Target, a group II intron maturase-specific domain-containing protein from Bacillota: MREIRKRNKLYSLEELADIMNPILRGWANYFIKFCASEARKILDFVNLTLVRFIRFKYKTVKRSKAKAFRYLVRMAKAQPNLFYHWQMGIRPTIG

Starting minibinder: PAAHIDIFLALITLVVDEVIRQGKARPPRPRLSRAEKERIMDEASRRVQKKLGMSDAAMRRVRAAQYRAQYGQ

In silico complex, binder last:
């Protein structure tokens, strides 16, 4: 049985968040202040890049954007504060 | 603000790509070191600057504006 943290050959989503959160914190506040009408669309792009990371990380969802997106939705429900833009309410949702 | 959007989208994409690349090129590890995280950020920043044809001065101005927004200026 593979566990996400113990048997994965790629870095964890938590490690990616550690790198991305300083970036997200600075840029999200900028977009909210200066590009408010576009801010959600811009920050939602981050969720698409996370789907790509998920597809690369997990063989079972590599060929399906829909399955990878659903996995990311489950992660965001379980850890709604993992990424800064999720804390702001910009989470992947089924829709 | 349009230039800032392009910089952000490129930076996010390149950071994710570099983390993927790092994981493929080496044995699995539970955590990236601080130095490795800094190297990833430095490389992504250089690639953004090159991709968008920005001078060092232009890149510094963008970062200053982002910093001001982060601290409510």
């Amino acid at each position: 049985m593979r566990e996400i943290r113990k048997r994965n050959k790629l870095y964890s989503l938590e490690e990616l968040a550690d790198i991305m959160n300083p970036i997200l914190r600075g840029w999200a506040n900028y977009f909210i202040k200066f590009c408010a009408s576009e801010a959600r669309k811009i920050l939602d792009f981050v969720n698409l890049t996370l789907v790509r990371f998920i597809r690369f990380k997990y063989k079972t969802v590599k060929r399906s954007k829909a399955k990878a997106f659903r996995y990311l939705v489950r992660m965001a429900k379980a850890q709604p504060n993992l990424f800064y833009h999720w804390q702001m309410g910009i989470r992947p949702t089924i829709g | 603000p349009a230039a800032h959007i392009d910089i952000f989208l490129a930076l996010i994409t390149l950071v994710v790509d570099e983390v993927i690349r790092q994981g493929k090129a080496r044995p699995p590890r539970p955590r990236l070191s601080r130095a490795e995280k800094e190297r990833i950020m430095d490389e992504a920043s250089r690639r953004v600057q090159k991709k968008l044809g920005m001078s060092d001065a232009a890149m510094r101005r963008v970062r200053a504006a982002q910093y001001r927004a982060q601290y409510g200026q």

All structures and outcomes below were predicted by computer, and none was checked by experiment.

## Trial 1: Gly23

The binder mutation Gly23→Ala added a methyl group to helix 1, where glycine had grazed the target's Lys9, Leu10 and Tyr11. The variant ranked worse than the starting design. Ala23 rested against Tyr11, but the helix lost contacts with target Leu16, Thr49 and Phe53, suggesting that even a small side chain disturbed its seating.

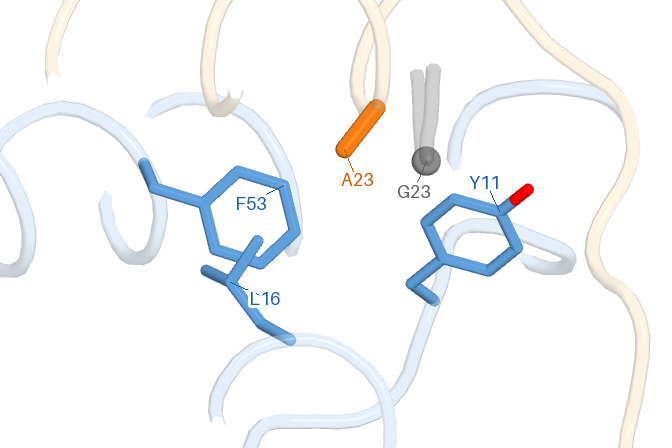
Gly23→Ala near target Tyr11, Leu16 and Phe53, with the binders overlaid, the old residue gray, the new orange and the target blue. In every panel, a dashed line is a polar contact in that particular model; only those that persist from model to model count as bonds in the text.

## Trial 2: Leu11 and Gln70

Leu11→Val + Gln70→Met changed a helix 1 leucine that brushed target Ile23 and Trp27, and a helix 3 glutamine lying against target Arg25 and Gly26. Predicted binding was reduced. Val11 no longer reached Trp27, and Met70 moved to target Pro22. Helix 3 also lost contacts with target Gly26 and Tyr30, so either mutation could have loosened the fit.

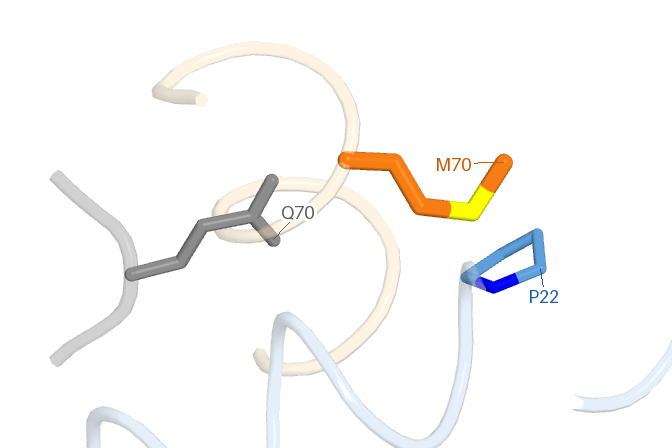
Gln70→Met beside target Pro22, with the binders overlaid.

## Trial 3: Ile5 and Ile20

Ile5→Glu + Ile20→Leu altered both ends of helix 1, where Ile5 met target Phe31 and Ile42, and Ile20 met target Phe53 and Phe56. The predicted loss was large. The binder could not be placed reliably. A charge in a hydrophobic patch was the likelier cause, though leucine's different shape may have contributed.

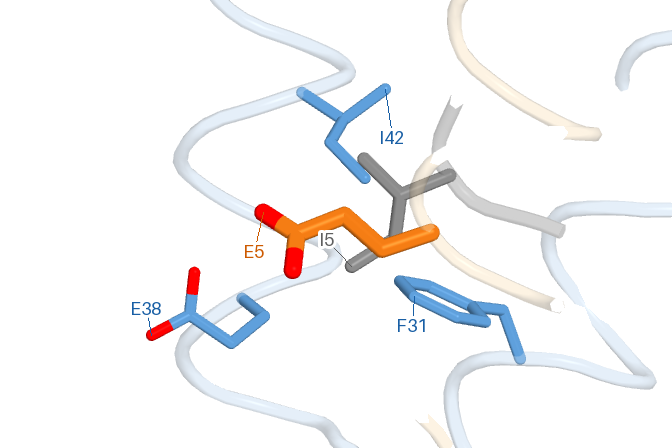
Ile5→Glu with target Phe31, Glu38 and Ile42.

## Trial 4: Ala65

Ala65→Gly removed a helix 3 methyl group that only skimmed target Tyr30. Predicted binding was essentially unchanged, and the mutation was not kept. Gly65 made no lasting target contact, so the methyl had apparently contributed little.

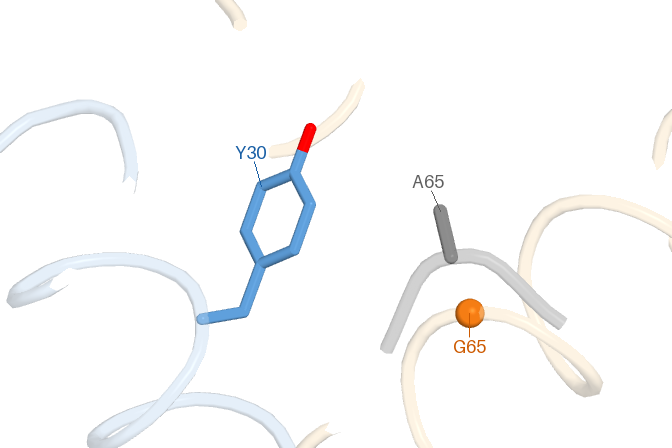
Ala65→Gly near target Tyr30.

## Trial 5: Leu11 and Gln70

Leu11→Val + Gln70→Glu shortened the leucine near target Ile23 and Trp27 and charged the side chain beside target Arg25 and Gly26. This pair ranked far worse. No dependable binding pose emerged. Only position 70 differed from trial 2, so glutamate suited this background less than methionine, perhaps because a carboxylate is costly to strip of water.

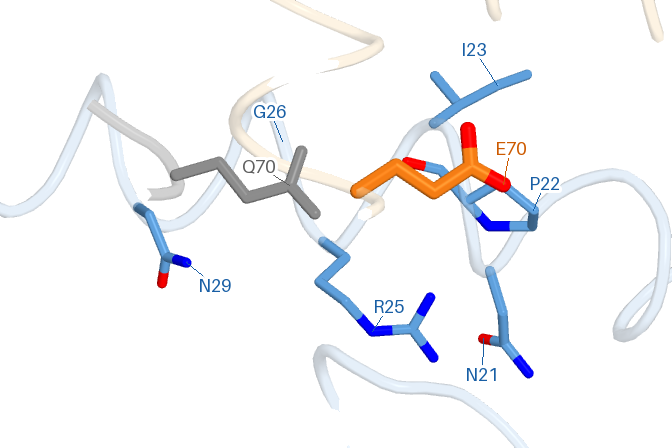
Gln70→Glu overlaid on the earlier pose, near target Pro22, Arg25 and Gly26.

## Trial 6: Phe8

Phe8→Asn replaced a helix 1 ring nestled among the target's Leu24, Trp27, Phe31, Ile42, Leu43 and Val46. The result was a predicted loss. The binder's placement became uncertain, probably because a small polar amide could not fill this hydrophobic pocket.

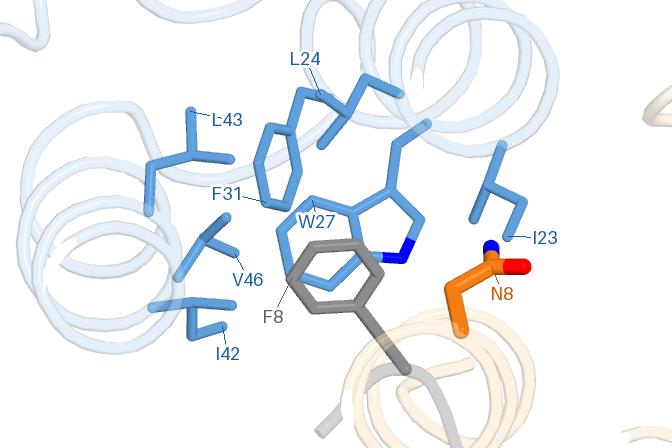
Phe8→Asn among target residues including Leu24, Trp27, Phe31 and Val46.

## Trial 7: Pro1 and Ala69

Pro1→Phe + Ala69→Gly changed the binder's first residue, which touched target Cys35, and a helix 3 alanine against target Asn29 and Tyr30. The ranking hardly moved, and neither mutation was kept. Phe1 added target Tyr30 and Phe34, while Gly69 made only glancing contacts and binder His4 lost its hydrogen bond to Tyr30. Gains and losses may have cancelled.

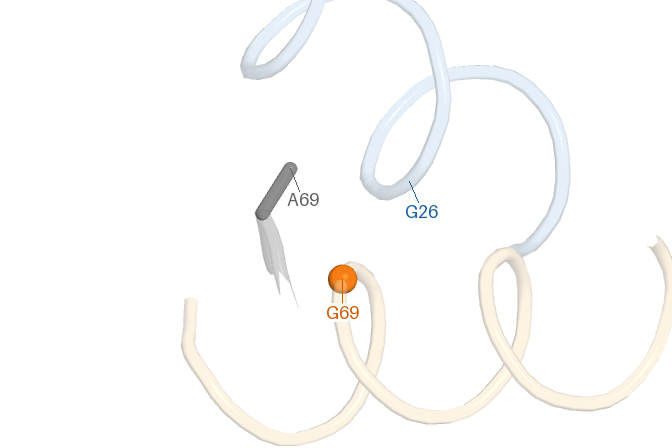
Ala69→Gly near target Gly26, with the binders overlaid.

## Trial 8: Pro1

Pro1→Ile changed only the terminal proline beside target Cys35. Predicted binding stayed about level, leaving the starting sequence as the best design so far. Ile1 also reached target Tyr30, but extra contact from a presumably mobile chain end seemed to matter little.

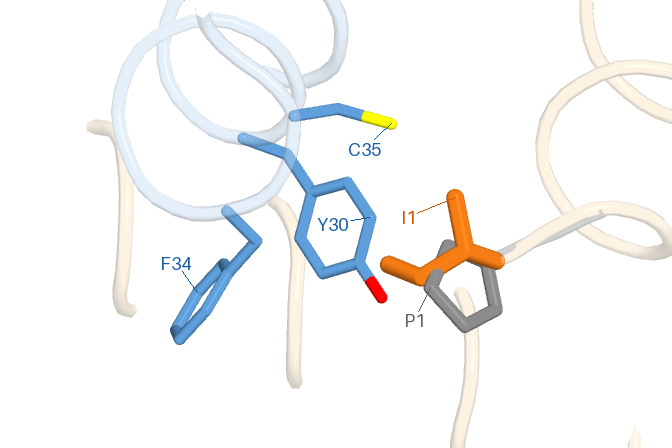
Pro1→Ile with target Tyr30, Phe34 and Cys35.

## Trial 9: Ile12 and Gln70

Ile12→Trp + Gln70→Leu enlarged a helix 1 residue touching target Met20 and Thr49, and replaced the amide beside target Arg25 and Gly26. The design ranked worse. Trp12 added target Leu24, Val46 and Leu50 and hydrogen-bonded to Thr49. Leu70, like methionine earlier, moved to target Pro22 as helix 3 lost contacts with target Gly26 and Tyr30. That recurring pattern pointed to position 70, although tryptophan's bulk could also have hurt.

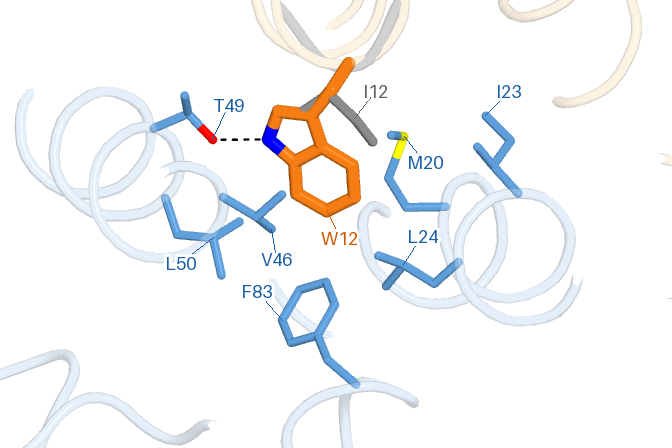
Ile12→Trp among target residues including Met20, Leu24, Val46, Thr49 and Leu50.

## Trial 10: Pro30

Pro30→Ala changed a residue in the loop after helix 1 that lightly touched target Glu15. Predicted binding improved, and this became the best design so far. Ala30 touched Glu15 just as lightly, so contacts did not explain the gain. Removing proline's backbone constraint may have let the loop settle.

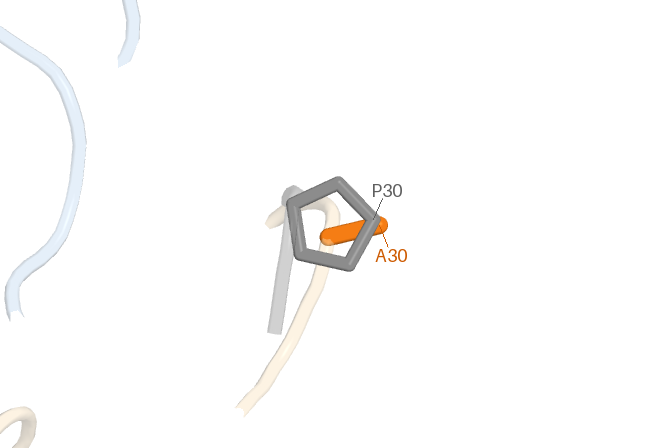
Pro30→Ala, with no target residue near enough to show.

## Trial 11: Leu9 and Leu11

Leu9→Phe + Leu11→Asn replaced two helix 1 leucines, the first against target Phe45 and the second grazing target Ile23 and Trp27. Predicted binding was sharply reduced. Phe9 added target Ile42, but Asn11 and binder His4 lost Trp27, and binder Phe8 lost target Leu24 and Val46. Either mutation may have partly unseated Phe8 from its pocket.

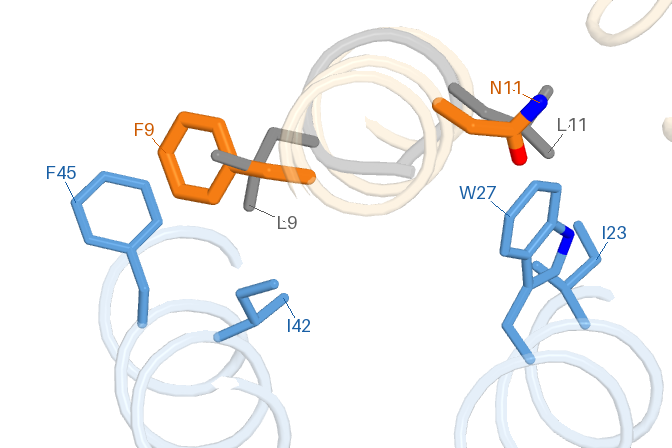
Leu9→Phe + Leu11→Asn with target Ile23, Trp27, Ile42 and Phe45.

## Trial 12: Ala30 and Ser45

Ala30→His + Ser45→Asn changed the loop alanine near target Glu15 and a helix 2 serine with no consistent target contact. The pair ranked better and was carried forward. His30 lay against target Tyr11, while Asn45 stayed off the interface. Packing between the two rings was a plausible reason, though neither mutation was tested alone.

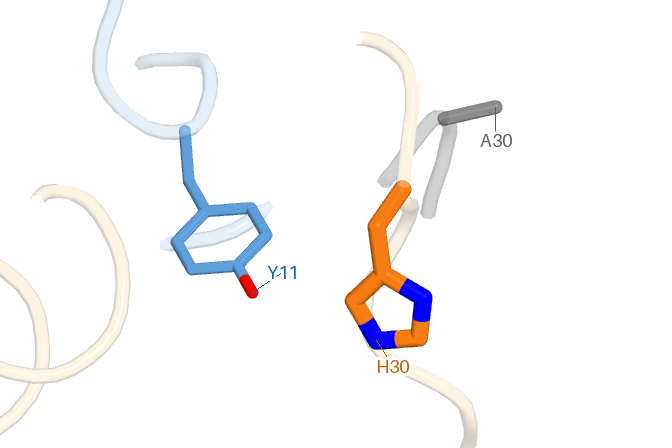
Ala30→His beside target Tyr11.

## Trial 13: Gly23

Gly23→Trp put a large ring where helix 1 passed close to target Leu10 and Tyr11. A predicted loss followed. Trp23 reached target Phe56 and Lys57 instead, and the binder shifted, pulling its His4 off target Trp27 and Tyr30 and its Ile5 off target Phe31. As with alanine, a side chain here seemed to upset the helix's fit.

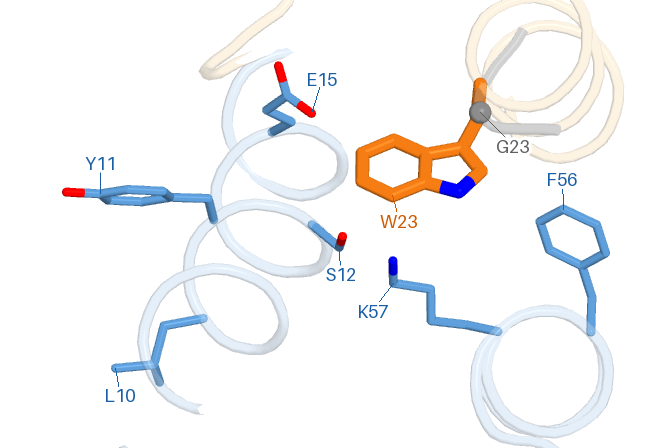
Gly23→Trp with target residues including Leu10, Tyr11, Phe56 and Lys57.

## Trial 14: Leu9 and Met41

Leu9→Lys + Met41→Arg replaced the leucine on target Phe45 and a helix 2 methionine on target Pro22 and Ile23. This brought a predicted gain, and both were kept. Lys9 still lay against Phe45, presumably through its hydrocarbon stem. Arg41 retained methionine's contacts and hydrogen-bonded to the backbone of target Asp18 and Ile19. Those bonds may have driven the gain, although binder Ile12 also picked up Phe45.

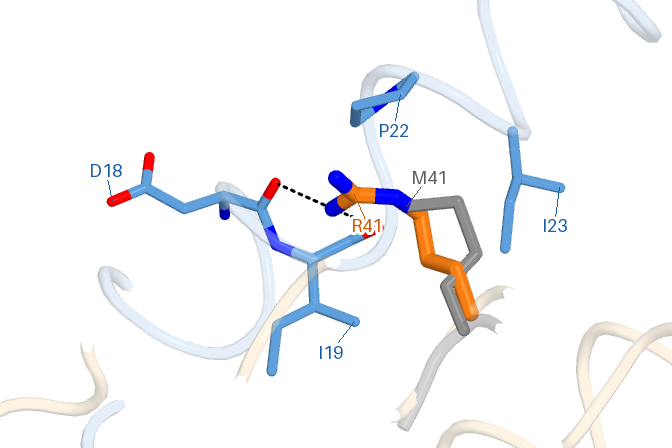
Met41→Arg with target Asp18, Ile19, Pro22 and Ile23.

## Trial 15: Asp6, Arg34 and Gln66

Asp6→Ala + Arg34→Asp + Gln66→Leu changed two residues lacking stable target contacts, plus a helix 3 glutamine against target Gly26 and Trp27. Predicted binding improved, and all three entered the best design so far. Leu66 met target Trp27 and Tyr30, and binder His30 gained a hydrogen bond to target Tyr11. Leucine probably suited the aromatic surface better than an amide, though Ala6 and Asp34, still off the interface, could have helped indirectly.

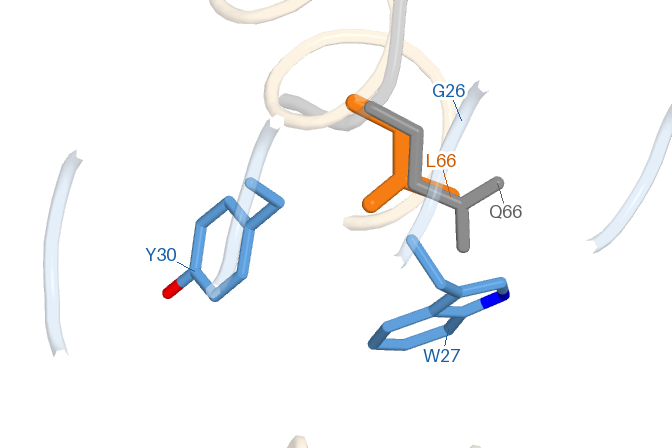
Gln66→Leu with target Gly26, Trp27 and Tyr30.

## Trial 16: Leu11 and Arg41

Leu11→Val + Arg41→Asn shortened the leucine now resting on target Ile23 and the arginine bonded to the target backbone at Asp18 and Ile19. The variant ranked worse. Val11 kept Ile23, and Asn41 still bonded to Ile19 but lost Asp18 and target Pro22. Binder Arg26 also lost its bonds to the backbone of target Asn8, Lys9 and Leu10. Asparagine may have been too short, but valine could have shared the blame.

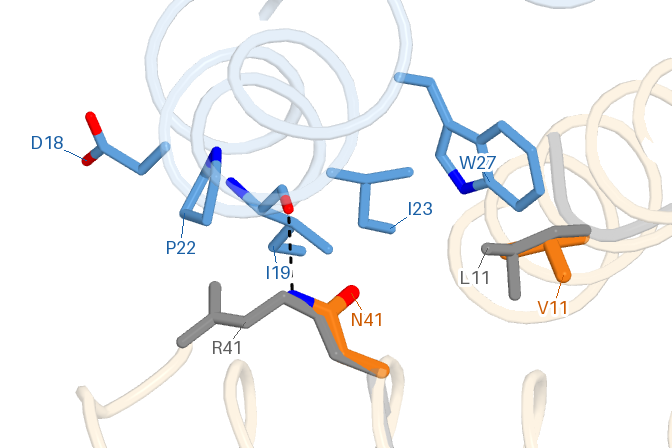
Leu11→Val + Arg41→Asn with target Asp18, Ile19, Pro22, Ile23 and Trp27.

## Trial 17: Leu32 and Lys37

Leu32→Phe + Lys37→Tyr replaced a loop leucine that touched target Tyr11 and bonded through its backbone to target Glu15, and a helix 2 lysine salt-bridged to target Asp18. Predicted binding was reduced. Both rings contacted the target, but the Glu15 bond and the salt bridge disappeared, as did binder His30's hold on Tyr11. Aromatic bulk apparently could not replace these polar links.

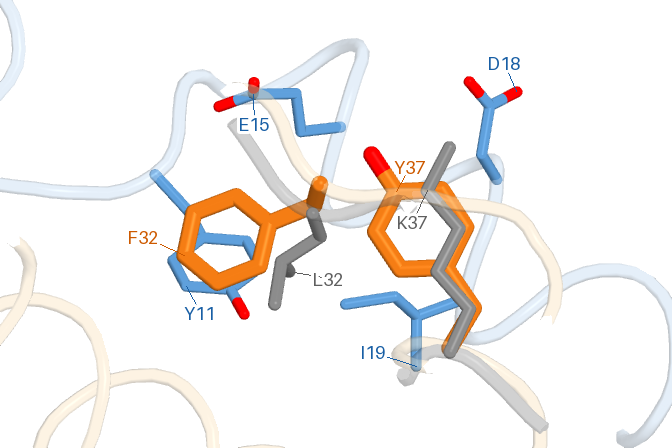
Leu32→Phe + Lys37→Tyr with target Tyr11, Glu15, Asp18 and Ile19.

## What the predictions favored

The overall best design, from trial 15, carried Asp6→Ala + Leu9→Lys + Pro30→His + Arg34→Asp + Met41→Arg + Ser45→Asn + Gln66→Leu. It ranked far better than the start, with a confidently predicted interface.

Final sequence: PAAHIAIFKALITLVVDEVIRQGKARPPRHRLSDAEKERIRDEANRRVQKKLGMSDAAMRRVRAALYRAQYGQ

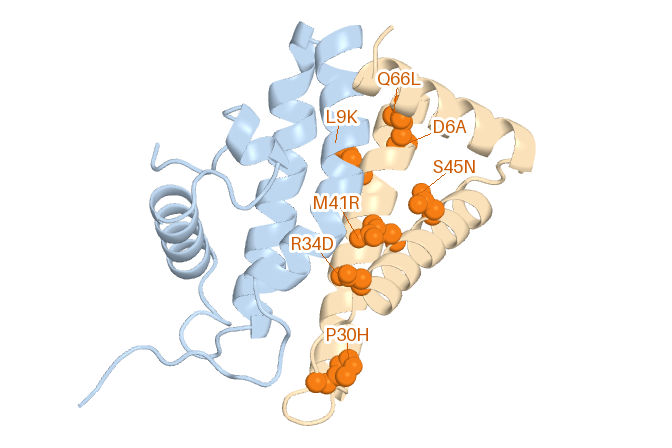
The final complex, with the target pale blue, the binder pale orange and the mutated side chains as orange spheres.

The predictions favored a hydrophobic face on binder helix 1, with Phe8 in the pocket beside target Trp27 and Phe31, supported by the binder's Ile5, Ile12, Val16 and Ile20. Around it, the best binder used His30 against target Tyr11, positively charged Lys37 at target Asp18, long hydrogen-bond donors Arg26 and Arg41 at the target backbone, and nonpolar Leu66 on target Trp27 and Tyr30.

They disfavored a small polar residue at binder position 8 and either side chain tried in place of Gly23. Designs that charged Ile5, replaced Leu11 or Gln70, or put rings at positions 32 and 37 also ranked worse, though only paired mutations tested these. Extra contacts at position 1 brought no predicted gain, and added bulk was generally a poor trade for existing packing and polar bonds.